# Substitutions in a minibinder against PTS transporter subunit EIIA

The target is PTS transporter subunit EIIA from Lentisphaerota.

Target sequence: MKYDFTQYVTKDSVMSLDGRNKLEIMDQLITRAADLTKLNRDVIFRLTWKREQMMTTGVGGMLALPHIRVNDITRPYVIIGVCENPIEDYQGQDDQPVRVVVFTVAPDENQEAYLQLLSSISRKLRNSALIEELVGCVGAPARILEVIKREEA

Starting binder: MLTKEERKKTIKKFKKIVKKAIKEFDKKAEKLDLDEDELVGIFLVAFDYIAKHAKNEEEIAILKGLYMKAVDKYKKKKQ

Structure prediction before any mutation:
């Protein structure tokens, strides 16, 4: 059975993101991650920007995959944001602005499980038809959740 | 902050680290039967592991440059 990140996605981990730049988008995701994990927001903020400043997690195809590892959680948290506006300053691997952001906060252990988690996210969401469908669901978190949870044929 | 000699030594060290990391993650990708889209996730994580070898911002920039070149070469070879 292939690893599937959607087991960590609930109605509270999908959101529409308002804003027009990377900072505004990431602030919303970081705040939600702090709420869900019960971790200190400043810690999440510092770890996330430390990672993003080393090498962007914009991967092309309108997708970004920000991620951090922390010691004080026992399972991954995966937050899926759909942007109301194209985010032009989230520089990625192509010239397309970011529209979908999947933020992962994972335990700092078990390297293989962590690789499989990020790989499964990338596998599903590097799909232009799915990205377009998610963008069409902006403002409708229940629909975003349904689309993410849908099994691929 | 790095002298010319220190920079050359750092580049040599980081090339070896990058080459080893790409090889190890390629083996994992084959063992797990990962496709190209899943490999993107592996390369994002692989940088996290090798970034610990960089002590400052200058070394991070050097390591990033070498890593991105190696990833690009790897992707072209897989085509």
């Amino acid at each position: 059975m292939k690893y599937d990140f959607t087991q960590y996605v609930t109605k509270d981990s999908v959101m529409s993101l308002d804003g027009r730049n990377k900072l505004e988008i990431m602030d919303q995701l970081i705040t939600r991650a702090a709420d869900l994990t019960k971790l200190n927001r400043d810690v999440i903020f510092r770890l996330t920007w430390k990672r993003e400043q080393m090498m962007t997690t914009g991967v092309g195809g309108m997708l970004a995959l920000p991620h951090i590892r922390v010691n004080d959680i026992t399972r991954p948290y995966v937050i899926i944001g759909v942007c109301e506006n194209p985010i032009e300053d989230y520089q990625g691997q192509d010239d397309q602005p970011v529209r979908v952001v999947v933020f992962t906060v994972a335990p700092d252990e078990n390297q293989e499980a962590y690789l499989q988690l990020l790989s499964s996210i990338s596998r599903k969401l590097r799909n232009s038809a799915l990205i377009e469908e998610l963008v069409g669901c902006v403002g409708a978190p229940a629909r975003i959740l349904e689309v993410i949870k849908r099994e691929e044929a | 902050m790095l002298t010319k000699e220190e920079r050359k030594k750092t580049i040599k060290k980081f090339k070896k680290i990058v080459k080893k990391a790409i090889k190890e993650f390629d083996k994992k990708a084959e063992k797990l039967d990962l496709d190209e889209d899943e490999l993107v996730g592996i390369f994002l994580v692989a940088f996290d592991y090798i970034a610990k070898h960089a002590k400052n911002e200058e070394e991070i920039a050097i390591l990033k440059g070498l890593y991105m070149k190696a990833v690009d070469k790897y992707k072209k070879k897989k085509q």

All structures and outcomes here come from a model that predicts and scores the interface, and none has been confirmed by experiment.

## D48F

In the binder's second helix, Asp48 forms a salt bridge with target Arg51 and a hydrogen bond with target His67. With phenylalanine there, the candidate is predicted to bind far worse and cannot be placed reliably. The ring probably fails because it supplies neither charge nor hydrogen-bonding oxygens.

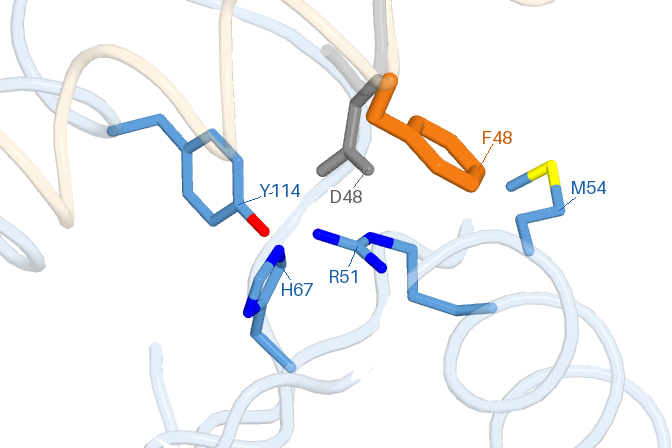
D48F overlaid on the earlier pose, with the old side chain gray, the new orange, and target Arg51, Met54, His67 and Tyr114 blue. In every panel, a dashed line is a polar contact in that particular model; the text follows the consensus of the predictions, so the two can differ.

## K28D, D37N, E38H and K64I

Binder Lys28 and Lys64 touch target Leu115 and Met55, respectively, while Asp37 and Glu38 pair with target Arg126 and Arg123. Predicted affinity decreases sharply, leaving no trustworthy pose. Removing two acids that face arginines is a plausible cause, though no substitution is isolated.

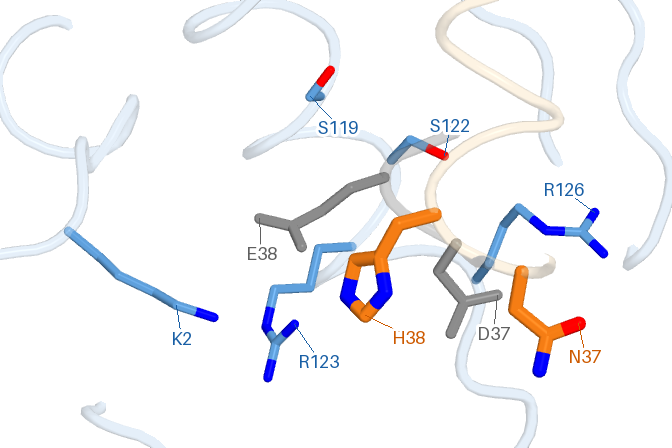
D37N and E38H overlaid on the earlier pose, near target Ser119, Ser122, Arg123 and Arg126.

## K28R and A51S

Lys28, in helix 1, rests against target Leu115, and Ala51, in helix 2, against target Met54. The modelled interaction is essentially unchanged, so the starting sequence remains the working design. Arg28 gains a salt bridge to target Glu112, and Ser51 keeps the methionine contact. An added ion pair may only repay the cost of shedding water.

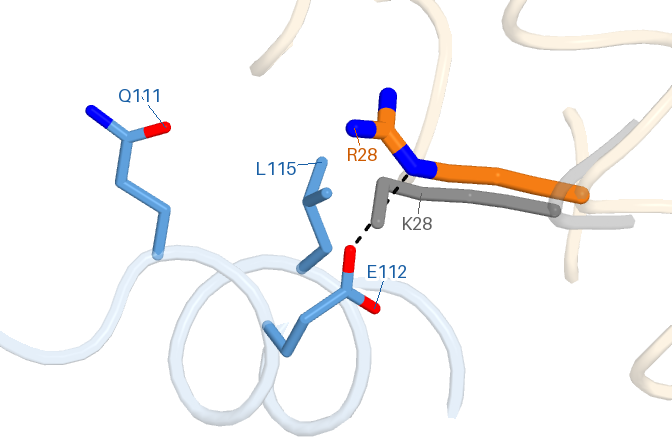
K28R beside target Gln111, Glu112 and Leu115.

## F25H

Phe25, in helix 1, lies against target Leu115. Histidine is expected to reduce affinity greatly, and the binder's placement becomes uncertain. A smaller, polar ring may suit this hydrophobic setting poorly.

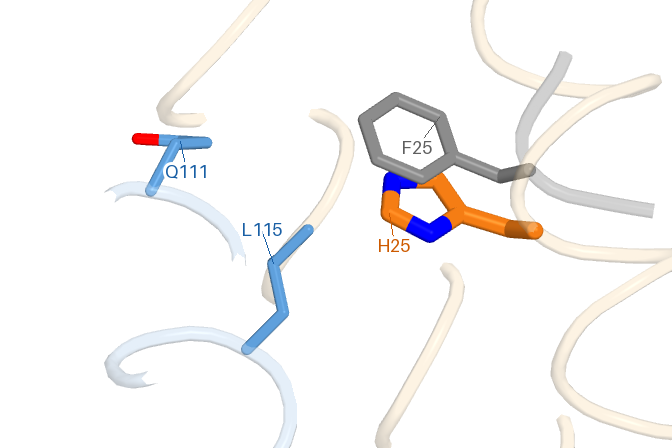
F25H near target Gln111 and Leu115.

## F25K

Lysine now replaces the same ring beside target Leu115. This candidate is far inferior by the score and has no dependable pose. Both results suggest that position 25 needs hydrophobic bulk, whether for the interface or for the binder's own fold.

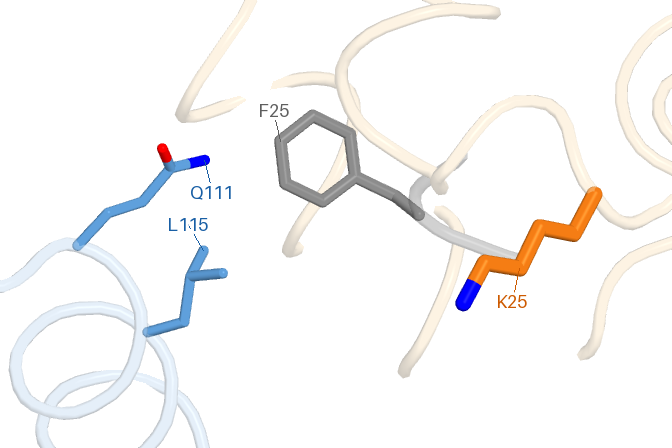
F25K overlaid on the earlier pose, with target Gln111 and Leu115.

## V40P

Val40, early in helix 2, contacts target Val59 and Arg126. With proline, predicted affinity increases, and this becomes the working design.

Pro40 has no persistent target contact here, but Lys28 gains a hydrogen bond to target Gln111 and Lys31 a salt bridge to target Glu112, while Phe25 and Asp37 lose contacts. Proline restricts the backbone and is often tolerated near a helix's start, so it may act by adjusting how the helices sit.

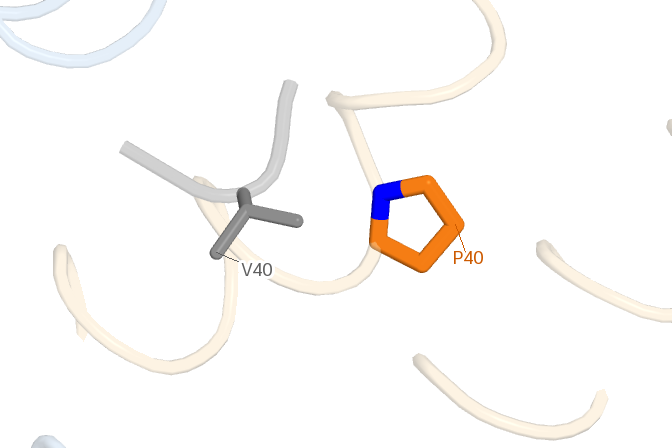
V40P with the old binder overlaid on the new pose and no target residue close enough to draw.

## Y67E

Tyr67, in helix 3, only grazes target Met55. The modelled interaction gets much weaker with glutamate. Glu67 makes similarly faint contact, but the pose shifts and Lys28 leaves target Gln111 and Glu112. Exchanging a ring for a charge may disturb the binder's internal packing.

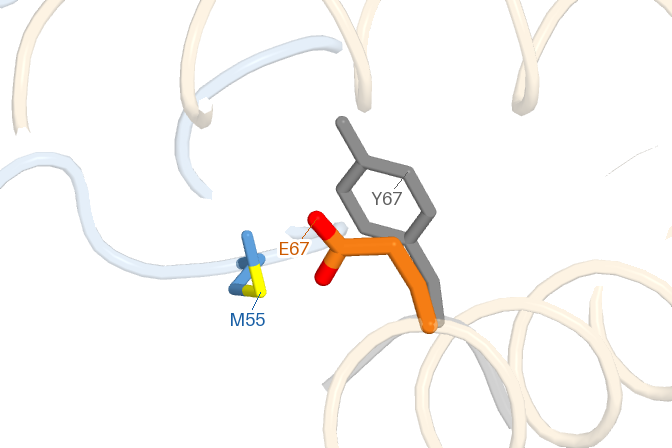
Y67E beside target Met55.

## L34Y and I60L

The binder's loop residue Leu34 nestles among target Leu115, Gln116 and Ser119, and Ile60, in helix 3, meets target Met54. The candidate is predicted to bind worse. Leu60 keeps its partner in a shifted pose, whereas Tyr34 merely brushes target Lys2. Lost loop packing may be responsible, although the two effects are not separated.

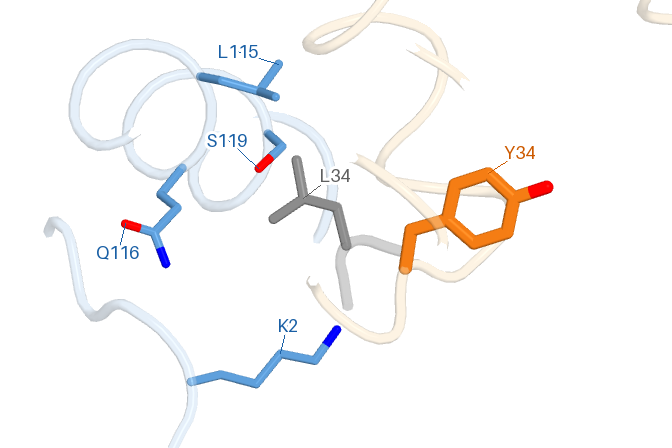
L34Y with target Lys2, Leu115, Gln116 and Ser119.

## G41A, Y49S, I60L and K64R

In helix 2, Gly41 skims target Val59, and Tyr49 contacts target Arg69, Gln111 and Tyr114. Ile60 and Lys64 meet target Met54 and Met55. Predicted affinity stays about level, and the substitutions are not kept.

As the pose shifts, Ala41 reaches target Leu118 and Arg64 hydrogen-bonds to the backbone of target Met54, which Leu60 still touches. Ser49 loses steady contact, so gains and losses may cancel.

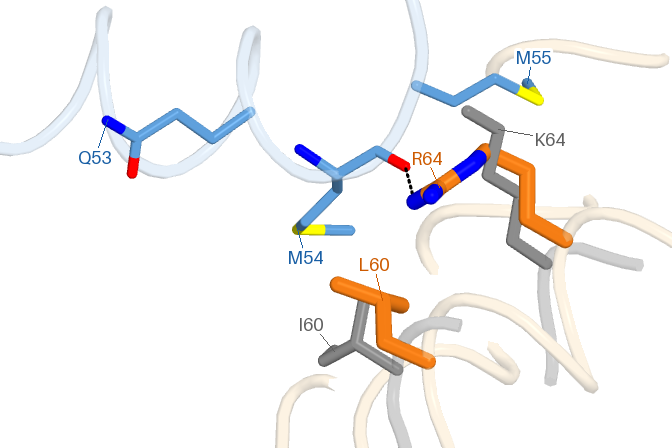
K64R and I60L beside target Gln53, Met54 and Met55.

## L44F, V45F, I60V and K64I

Midway along helix 2, Leu44 touches target Met55 and Gln93, and Val45 touches target Leu65, His67 and Leu118. Both backbones hydrogen-bond to target Arg51, while Ile60 and Lys64 cover target Met54 and Met55. The combination is far inferior by the score and yields no credible pose. Two added rings could crowd the central interface, but the helix 3 changes may contribute.

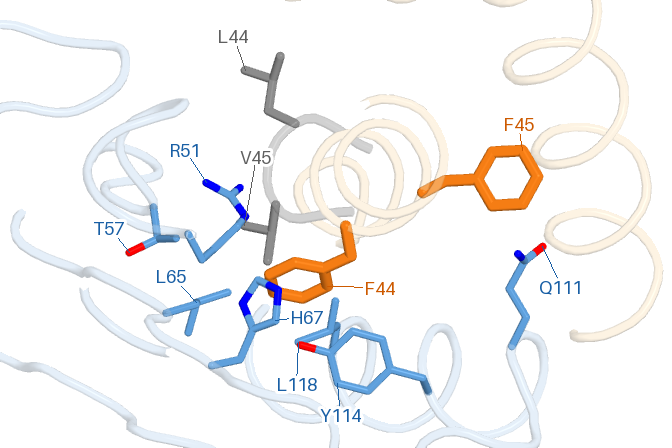
L44F and V45F overlaid on the earlier pose, near target Arg51, Leu65, His67 and Leu118.

## Y49Q and I60V

Binder Tyr49 leans on target Arg69, Gln111 and Tyr114, and Ile60 on target Met54. Together, the substitutions are expected to reduce affinity. The pose moves, leaving Gln49 in marginal contact with target Gln111, while Val60 retains its partner. Both side chains shrink, so either may bury less surface.

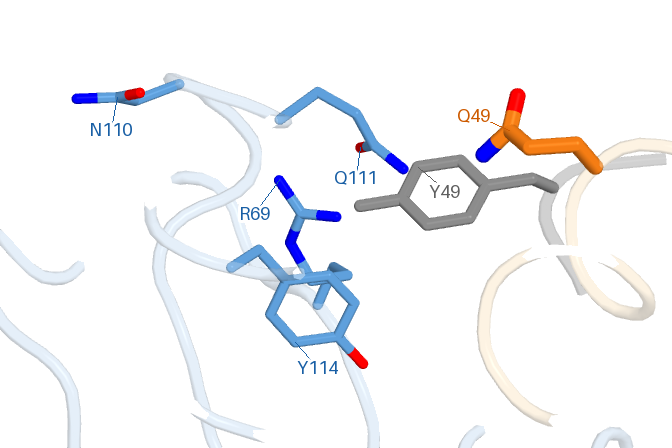
Y49Q among target Arg69, Asn110, Gln111 and Tyr114.

## L32F, L34F, E57M and M68L

Leu32, ending helix 1, contacts target Glu112 and Gln116, and Leu34 contacts target Leu115, Gln116 and Ser119. In helix 3, Glu57 lacks a steady target partner and Met68 meets target Met55. The modelled interaction gets stronger, and all four substitutions enter the working design.

Phe32, Phe34 and Leu68 keep those partners, while Met57 reaches target Gln53. The shifted pose adds backbone hydrogen bonds from Asp33 to target Lys2 and from Asp37 to target Ser122 and Arg123. Fuller hydrophobic packing may help, but the credit belongs to the group.

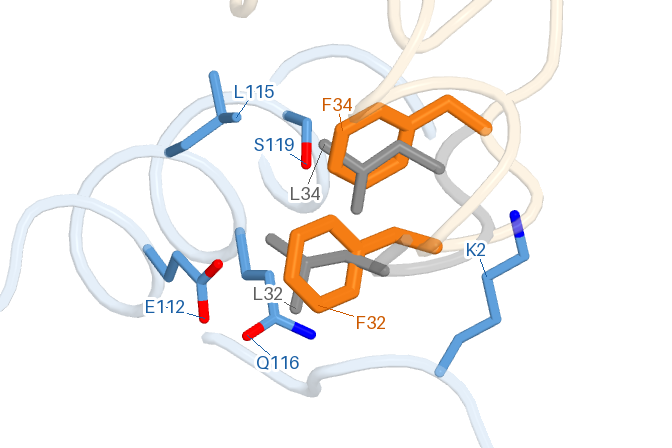
L32F and L34F with target Lys2, Glu112, Leu115, Gln116 and Ser119.

## E38N

Glu38, early in helix 2, now forms salt bridges with target Lys2 and Arg123. Predicted affinity decreases with asparagine. Asn38 retains contact with target Ser119 and Arg123 but loses both bridges, and binder Phe34 loses some packing. This basic patch appears to favor a negative charge.

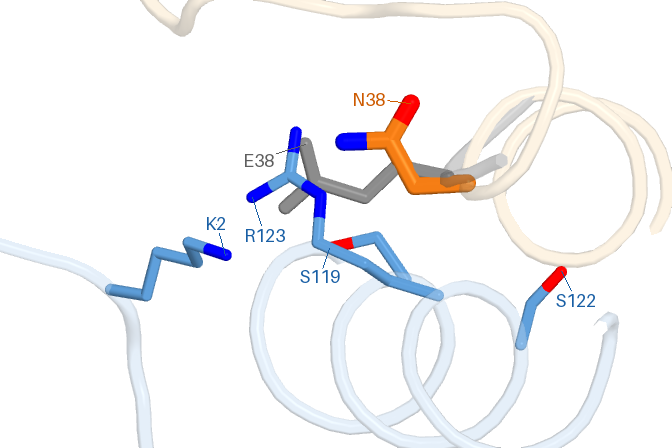
E38N near target Lys2, Ser119, Ser122 and Arg123.

## K31A, D35E, I42T and L44K

Binder Lys31 pairs with target Glu112, and loop residue Asp35 lightly touches target Lys2 and Arg123. Ile42 meets target Leu115 and Ser119, while Leu44 sits among target Thr57, Val59, Leu65 and His67. The candidate is predicted to bind far worse, with its position unresolved. Burying lysine, losing a salt bridge and making position 42 polar could each contribute.

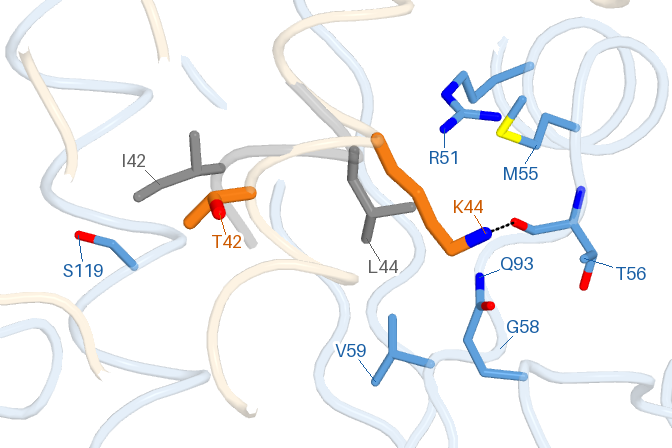
L44K and I42T with target residues including Arg51, Met55, Val59 and Ser119.

## I42V and Y67F

Ile42, in helix 2, touches target Leu115 and Ser119, and Tyr67 touches target Met55. This candidate is superior by the score and becomes the working design. Val42 keeps only the leucine contact, and Phe67 stays against the methionine. No new contact explains the gain, though dropping a hydroxyl may suit the nonpolar surroundings.

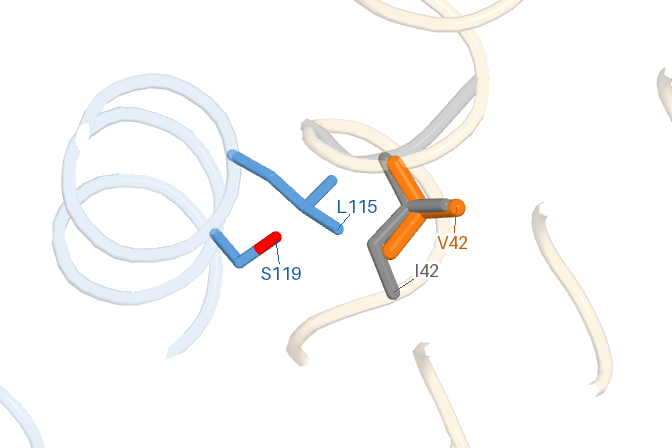
I42V beside target Leu115 and Ser119.

## D48N

Binder Asp48 still holds a salt bridge to target Arg51 and a hydrogen bond to target His67. With asparagine, the modelled interaction gets weaker. Asn48 hydrogen-bonds to both but forms no ion pair. Taken with D48F, this suggests that charge matters as well as shape and polarity.

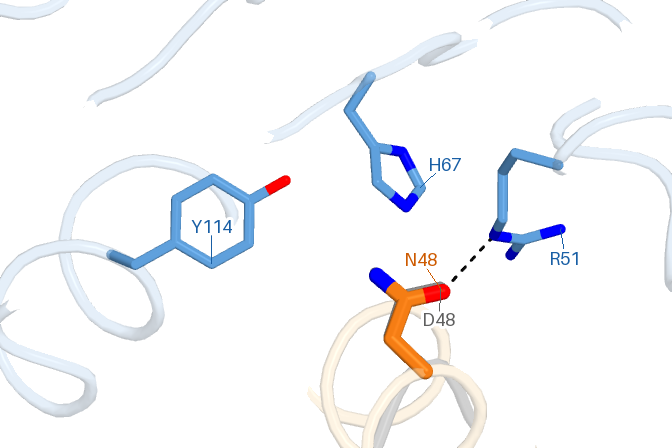
D48N with target Arg51, His67 and Tyr114.

## What the predictions favor

The best design carries L32F, L34F, V40P, I42V, E57M, Y67F and M68L. It has a confidently modelled interface and is predicted to bind far better than the start.

Final binder: MLTKEERKKTIKKFKKIVKKAIKEFDKKAEKFDFDEDELPGVFLVAFDYIAKHAKNMEEIAILKGLFLKAVDKYKKKKQ

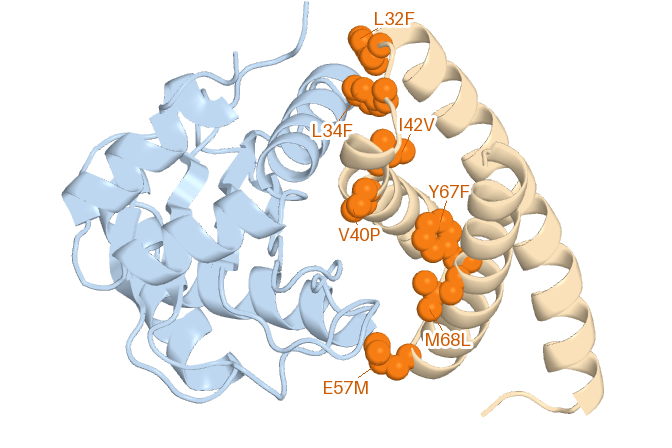
The final complex, with the target pale blue, the binder pale orange and substituted side chains as orange spheres.

The predictions favor a hydrophobic center on helix 2, with aliphatic side chains at binder positions 42, 44 and 45 facing target Val59, Leu65, Leu115 and Leu118. Acids flank it: Asp48 for target Arg51, and Asp37 and Glu38 for the target's Lys2, Arg123 and Arg126 patch. Proline is preferred to valine at position 40.

On one side, binder phenylalanines 25, 32 and 34 cover the target helix around Leu115. On the other, Met57, Ile60, Phe67 and Leu68 cover target Gln53 through Met55. Several of these choices are supported only in combination.

The predictions argue against neutralizing binder Asp48 or Glu38, putting polar residues at 25, or putting an acid at 67. More tentatively, they disfavor large rings or a positive charge in the aliphatic center.